Interviewer: Which surface of the target does this antibody cover? The target is a STAS/SEC14 domain-containing protein from unclassified Maricaulis, and the sequence here may be one domain of it.
Target: MSSVIPAREPNNLVREVFSGPLNRDTLVTRIDGLIDKLGQARCFLIDLSDCDFELTAGEFMAVIDTWFERLGTTAPTALIFHPENHRDQAMLFETKGFLLGSRLKTFTSEKEAASWLEERCSLSSPEQLRI
The binder is an antibody Fv, a heavy and a light variable domain, each numbered sequentially along its own chain.
Starting design: VH: EVQLQESGPSLVKPSQTLSLTCSVTGDSVANRRWSWIRKFPGNKLEYMGYIAINERTLYHPSLKSRISITRDTSKNQYYLQLNSVTTEDTATYYCARTFSNYWGQGTSVTVSS VL: DIVLTQSPATLSVTPGDSVSLSCRASQSGFSFIHWYQQKSHESPRLLIKYDDVRVSGIPSRFSGSGSGTDFTLSINSVETEDFGMYFCQQISISSFTFGGGTKLEIK

Predicted complex (target, then binder):
Amino acid sequence: MSSVIPAREPNNLVREVFSGPLNRDTLVTRIDGLIDKLGQARCFLIDLSDCDFELTAGEFMAVIDTWFERLGTTAPTALIFHPENHRDQAMLFETKGFLLGSRLKTFTSEKEAASWLEERCSLSSPEQLRI
Amino acid sequence: EVQLQESGPSLVKPSQTLSLTCSVTGDSVANRRWSWIRKFPGNKLEYMGYIAINERTLYHPSLKSRISITRDTSKNQYYLQLNSVTTEDTATYYCARTFSNYWGQGTSVTVSS
Amino acid sequence: DIVLTQSPATLSVTPGDSVSLSCRASQSGFSFIHWYQQKSHESPRLLIKYDDVRVSGIPSRFSGSGSGTDFTLSINSVETEDFGMYFCQQISISSFTFGGGTKLEIK
């Protein structure tokens, strides 16, 4: 009975993990890599919690501007940040997204991010969000 | 290439409404945040406000009771409406993609009897 | 409302001089400062955003610095094309206020 519904292709979600030391240029390069995956993607789940951000607050704001300029504001987007090390980055990103009217939210919990995104994405399978 | 151009009257009488249009080519009005800025005689700039992607607006506090910024995505234009103008509204008006180097050339507006 | 005070109102220099333009906020608690240049009969040109980020295509002789209530635009070795008006702009959640401007002119 449970096998009646065929599995769906997982082509509407971009899921990525960024890690290590990142500056403005390397973050822009990672954003460009996401563009290559846009296809018919409708949602983003991006885990940044293991990053070391080596840039000023102003440089990070410029990266946020690049994010919205190149990826747009309409796709539901969950960004996962480290709860202690990334407070400022999460606040800046979420505040800018709010002011632009984007569908972006920041999280410090992978489970909460996946749950929030599941409610807002048309995914082939809920398991696309689990790690 | 992104280009912006202001259009509208160069002369408006006191107490009337100033209406300006910004025509955008090379970009979609629906996908960006768009601003109006004015420069007064004496080289003073004032940020008048913006319209965001979801049509939320931010207005300069001193203008909030009489300003409106709207857009029309089918024409790829956005608009400034400033009600109840006085001679103090005499300025060069610019449209711009917010926080960028994409600006119109500016349009001079005189408010005079 | 936050008031931005730019000083000096006019700065007369010889090409090749290095200069600093001041922008002071009446209170702290805003996020960032942008810097613009405007030459006669031209639209404003964004030079520096978010305190210290030079916009693509802006010459490296321009730089921004500062924090709290005191912000500076620096121009190393002023060139003849640099003369004109310079404005700072405060960026907050609720407003984007310009300073009164500094005129950079040839001595």

Designer: It covers a mostly greasy patch built from helices and the loops beside them. On the target, A57, G58, M61, A62, M91, L92, F98, L99 and L100 supply the nonpolar surface, while E59, D65 and K96 bring charge. Light F32 sits against A57, M61 and L92. Light Y50 lies over G58, M61, A62 and D65 and hydrogen-bonds to D65 and K96, and light K49 forms a salt bridge with D65. The heavy chain covers the other side: R33 touches L100 but has its positive charge close to K96, I53 meets T73, N54 meets G101 and R56 meets F98. Every structure here, and every verdict on binding, comes from computation; nothing has been measured, so whether any of these designs really binds is unknown.

Interviewer: The first candidate makes three light-chain changes to the starting design: F to Y at position 32, Y to G at position 50 and D to N at position 52. How does it fare?

Designer: It is predicted to bind worse, so the starting design stays the running best. The model no longer settles on a trustworthy placement, so the new contacts can't be read. What is at stake is clear from the old ones: F32's nonpolar contacts, Y50's broad contact and hydrogen bonds, and a light touch from D52 on T56, G58 and E59. G has no side chain to replace Y50's, which probably hurts, but the three changes can't be separated.

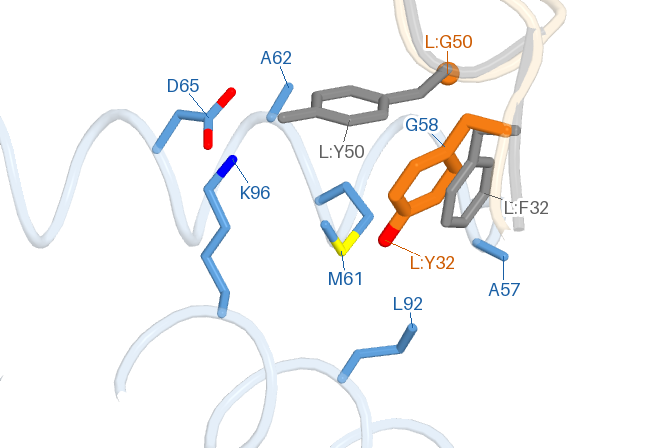
Light F to Y at position 32 and Y to G at position 50, laid onto the earlier design's pose near target A57, M61, D65, L92 and K96, with old side chains gray, new ones orange and target residues blue. Dashes in these pictures mark polar contacts in a single prediction; a bond that most other predictions lack is treated as absent in the text.

Interviewer: Now two light-chain changes: Y to F at position 50 and D to Q at position 52.

Designer: Predicted binding is weaker, and the running best is unchanged. F keeps the aromatic ring of Y50 but can't make its side-chain hydrogen bonds to D65 and K96. That loss may contribute, though D52 changes as well and the pose is again too uncertain to show what replaces the old contacts.

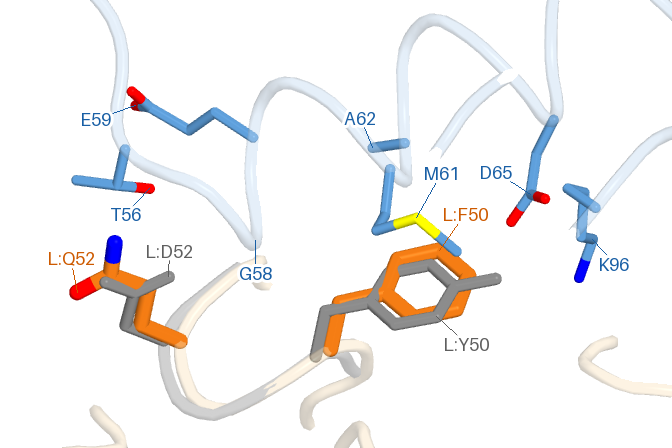
Light Y to F at position 50 and D to Q at position 52, laid onto the earlier design's pose near target T56, E59, M61, D65 and K96.

Interviewer: Next, a single change in the first light-chain loop: S to M at position 31.

Designer: This one is predicted to bind better and becomes the running best. Position 31 has no steady contact with the target either before or after, so M31 isn't gripping anything itself. The visible gain is next door, where light F30 now reaches target M91. The larger, greasier M may favor that arrangement of the loop, but the contacts only hint at it.

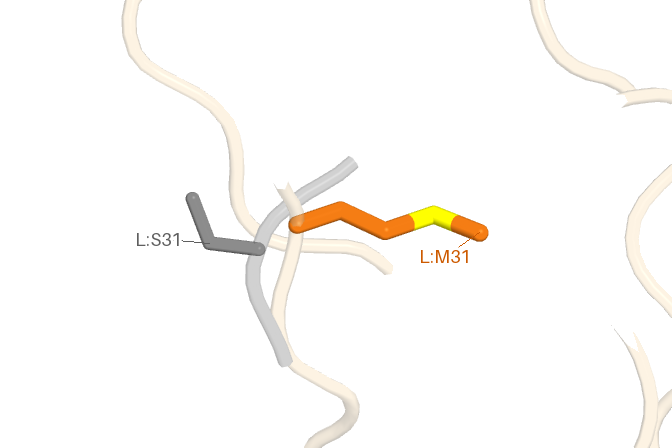
Light S to M at position 31, with no target residue close enough to be drawn.

Interviewer: With M31 in place, take light D to N at position 52, on its own.

Designer: Predicted binding is much weaker, and the change is dropped. N is nearly the same size as D but lacks its negative charge, so the charge may matter here. The contacts don't really explain so large a loss: D52 only grazes T56, G58 and E59, and the candidate's own pose is unreliable.

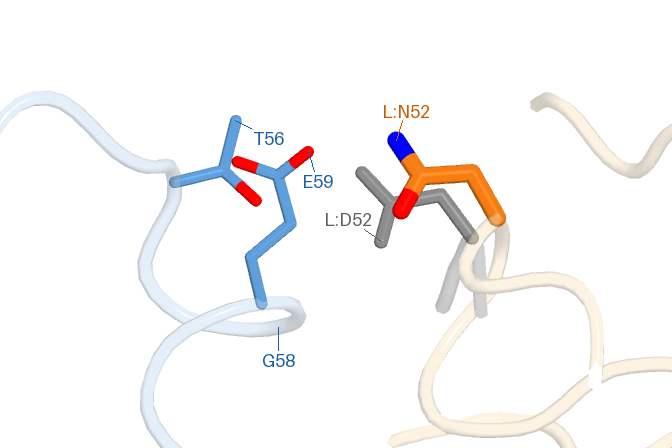
Light D to N at position 52, with target T56, G58 and E59.

Interviewer: Two light-chain changes again: F to Q at position 30 and Y to T at position 50.

Designer: Together they are predicted to weaken binding greatly, so the running best stands. In it, F30 rests on M91 and L92, and Y50 has its contacts around M61 and D65. Both aromatic rings are replaced by smaller polar side chains, a plausible reason for the loss on such a greasy surface. No dependable pose emerges, and the pair doesn't show which change costs more.

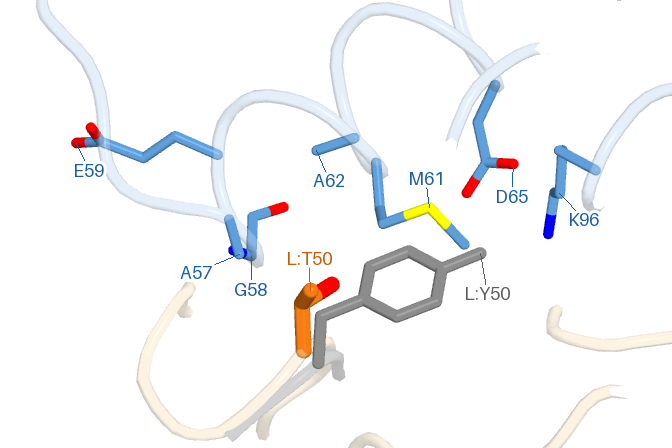
Light Y to T at position 50, laid onto the earlier design's pose near target G58, M61, A62, D65 and K96.

Interviewer: What about light F to R at position 32, alone?

Designer: It is predicted to bind far worse and isn't kept. F32 sits among A57, M61 and L92, all nonpolar. R brings a positive charge that these neighbors can't pair with, which likely accounts for much of the loss. The modelled placement is too unsure to say where R32 ends up.

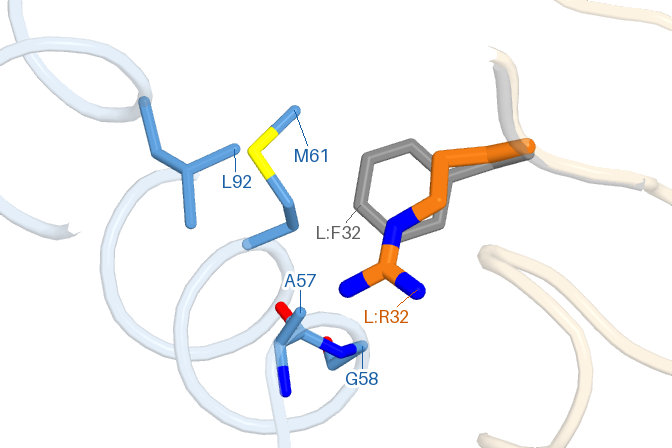
Light F to R at position 32, laid onto the earlier design's pose near target A57, G58, M61 and L92.

Interviewer: And a gentler pair: light F to Y at position 30 and F to Y at position 32?

Designer: Gentle on paper, but predicted binding drops sharply, and the running best remains. Each Y keeps the ring and adds a polar hydroxyl. F30 and F32 both touch nonpolar residues, M91 and L92 for one, A57, M61 and L92 for the other, so the added polarity may be poorly matched. Which position suffers more is unresolved, as is the candidate's pose.

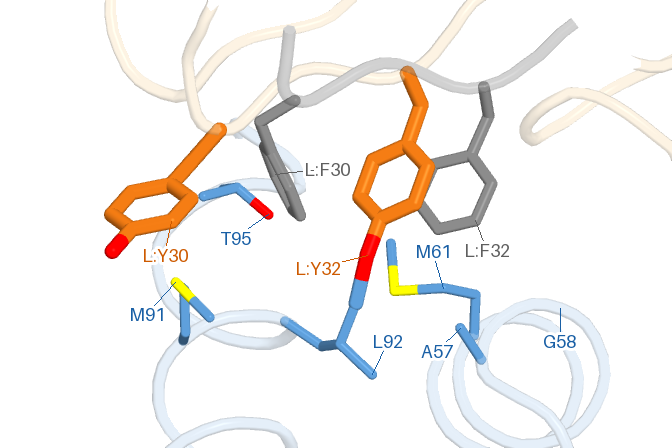
Light F to Y at positions 30 and 32, with target A57, M61, M91, L92 and T95.

Interviewer: Over to the heavy chain: I to Y at position 53, in the second loop.

Designer: The prediction is much weaker binding, and I53 is retained. I53 sits against T73, and its backbone hydrogen-bonds with the backbone of L100. Y is much bulkier, and there may be no room for it at so close a contact. That remains an inference, because the model finds no placement it trusts.

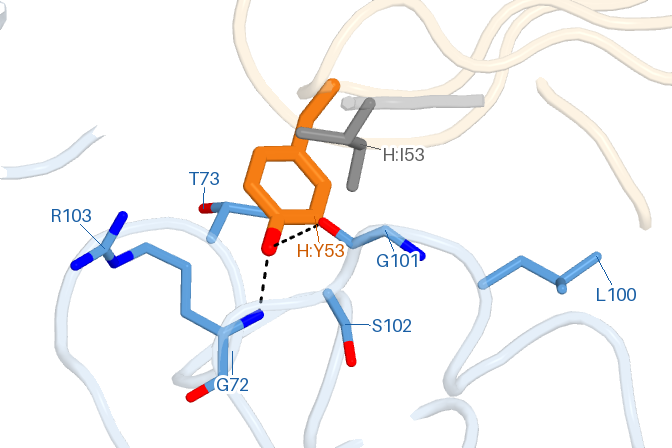
Heavy I to Y at position 53, with target T73, L100 and G101 among the residues drawn.

Interviewer: Back to light position 52, this time D to E, which keeps the negative charge.

Designer: Keeping the charge doesn't rescue it: the candidate is predicted to bind far worse, and D52 stays. E is one carbon longer than D, so length may matter as well as charge. As with N, the slight contacts of D52 with T56, G58 and E59 don't account for the size of the effect.

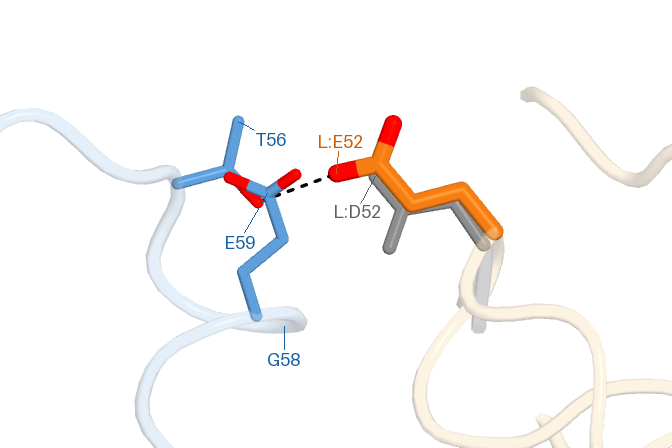
Light D to E at position 52, with target T56, G58 and E59.

Interviewer: Light F to I at position 32 keeps the site greasy. Does that work?

Designer: No, this change is predicted to weaken binding by a wide margin, and the running best is unchanged. I is nonpolar but smaller than F and has no aromatic ring, so it probably covers A57, M61 and L92 less well. Its actual contacts are unknown, for want of a reliable pose.

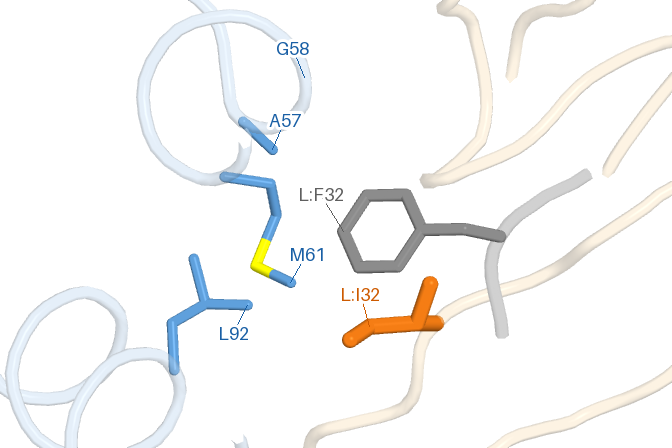
Light F to I at position 32, with target A57, G58, M61 and L92.

Interviewer: One change on each chain now: heavy N to Q at position 54 and light F to Y at position 32.

Designer: Predicted binding is far weaker, and neither change is carried forward. Heavy N54 touches G101, and the longer Q may fit less easily there. Light Y32 again puts a hydroxyl beside nonpolar residues. Either could be responsible, and the uncertain pose doesn't help to choose.

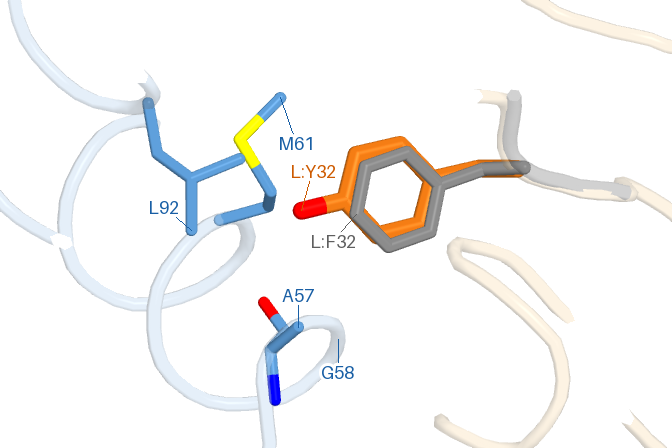
Light F to Y at position 32, laid onto the earlier design's pose near target A57, G58, M61 and L92.

Interviewer: Another pair across the chains: heavy R to K at position 33 and light F to W at position 30.

Designer: That candidate is predicted to bind worse, though the drop isn't among the largest. Heavy R33 hydrogen-bonds to the backbone of L99 and touches L100, yet its positive charge lies near the positive K96. K keeps that unfavorable charge. W30 is larger than the F that rests on M91 and L92, and its share of the loss can't be isolated. The running best holds.

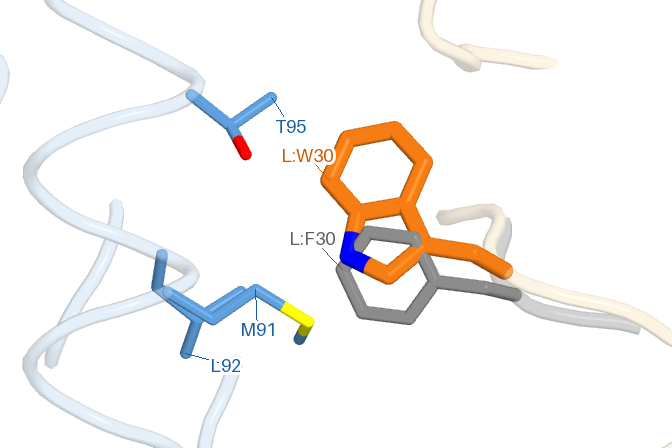
Light F to W at position 30, with target M91, L92 and T95.

Interviewer: Heavy position 33 again, now R to Q, together with light V to A at position 55.

Designer: Predicted binding is much stronger, and this becomes the running best. Q33 keeps the hydrogen bond to the backbone of L99 and the contact with L100, but it is uncharged, so the repulsion with K96 is gone. That is the likeliest reason. Light position 55 has no steady contact before or after, though a contribution from A55 can't be excluded. Elsewhere on the heavy chain, the backbone of N31 gains a hydrogen bond to T73, I53 reaches L100, and R56 hydrogen-bonds to the backbone of F98.

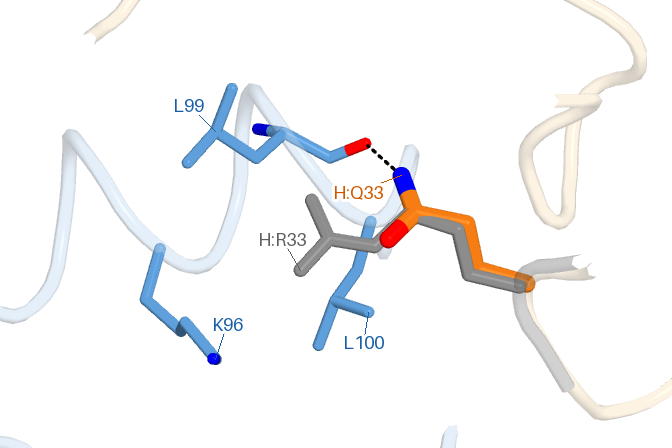
Heavy R to Q at position 33, with target K96, L99 and L100.

Interviewer: On that new background, light Y to R at position 50.

Designer: It is predicted to bind far worse and is set aside. R could in principle pair with D65, but it also puts a positive charge near K96 and gives up the aromatic ring that covers G58, M61 and A62. That exchange is probably a poor one, though the pose is too doubtful to show it directly.

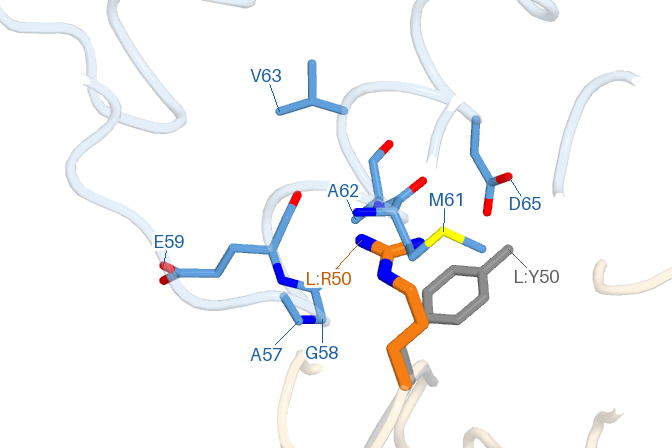
Light Y to R at position 50, laid onto the earlier design's pose near target G58, M61, A62 and D65.

Interviewer: Then three changes at once: heavy R to Q at position 32, heavy Q to P at position 33, and light I to M at position 91.

Designer: The trio is predicted to strengthen binding, and it becomes the running best. There are losses: heavy R32's hydrogen bond to the backbone of F68 gives way to a faint touch on T73, and P33 drops the hydrogen bond to L99 while still touching L100. Against that, light M91 now lies on L99, heavy N31 meets T74, and heavy Y50 both contacts L99 and hydrogen-bonds to its backbone. The added nonpolar contact around L99 may outweigh the losses, but no single change can claim the credit.

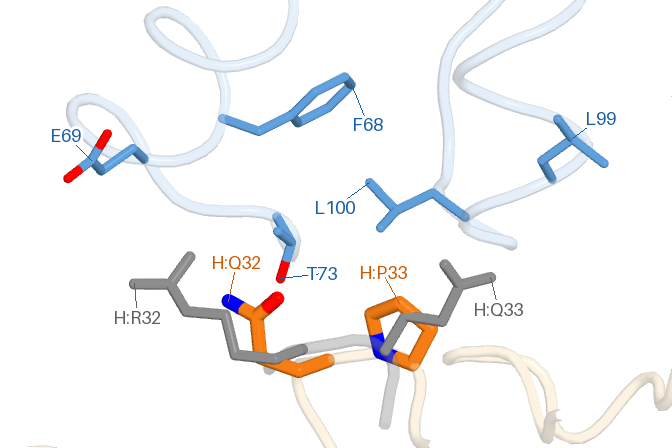
Heavy R to Q at position 32 and Q to P at position 33, with target F68, T73, L99 and L100 among the residues drawn.

Interviewer: So where does the design end up?

Designer: That last candidate is the overall best, predicted to bind far better than the starting design, with a confidently modelled interface. It carries light M31, A55 and M91 and heavy Q32 and P33.
Final design: VH: EVQLQESGPSLVKPSQTLSLTCSVTGDSVANQPWSWIRKFPGNKLEYMGYIAINERTLYHPSLKSRISITRDTSKNQYYLQLNSVTTEDTATYYCARTFSNYWGQGTSVTVSS VL: DIVLTQSPATLSVTPGDSVSLSCRASQSGFMFIHWYQQKSHESPRLLIKYDDVRASGIPSRFSGSGSGTDFTLSINSVETEDFGMYFCQQMSISSFTFGGGTKLEIK

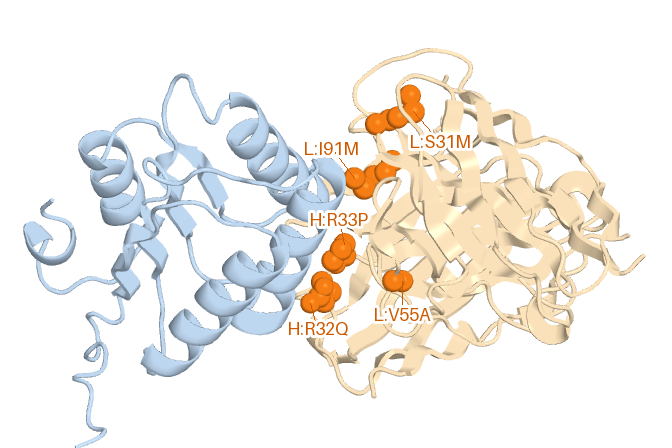
The whole final complex, with the target pale blue, the binder pale orange and the side chains that differ from the start as orange spheres.

Interviewer: What does this target want from a binder?

Designer: On the light chain, the predictions favor F at position 32 against A57, M61 and L92: I and R each fail alone, and Y fails in every combination tried. They favor Y at position 50, which pairs an aromatic ring with hydrogen bonds to D65 and K96; G, F, T and R each lack one or both, though only R was tested alone. D at position 52 looks surprisingly strict, since N and E both fail alone, and its modelled hydrogen bond to T56 in the final design is only a partial explanation. F at position 30 seems worth keeping beside M91 and L92, but its replacements were always tested in company.

On the heavy chain, the predictions favor a compact, nonpolar I at position 53, near T73 and L100. N at position 54 suits G101 so far, with Q tried only alongside another change. At position 33, an uncharged side chain that still touches L100 appears best, as both Q and P came with gains, each time with other changes.

What to avoid, then, is positive charge near K96, polar or charged groups against the A57, M61 and L92 patch, and extra bulk at heavy position 53. Nonpolar side chains that can reach L99 look like a reasonable thing to add.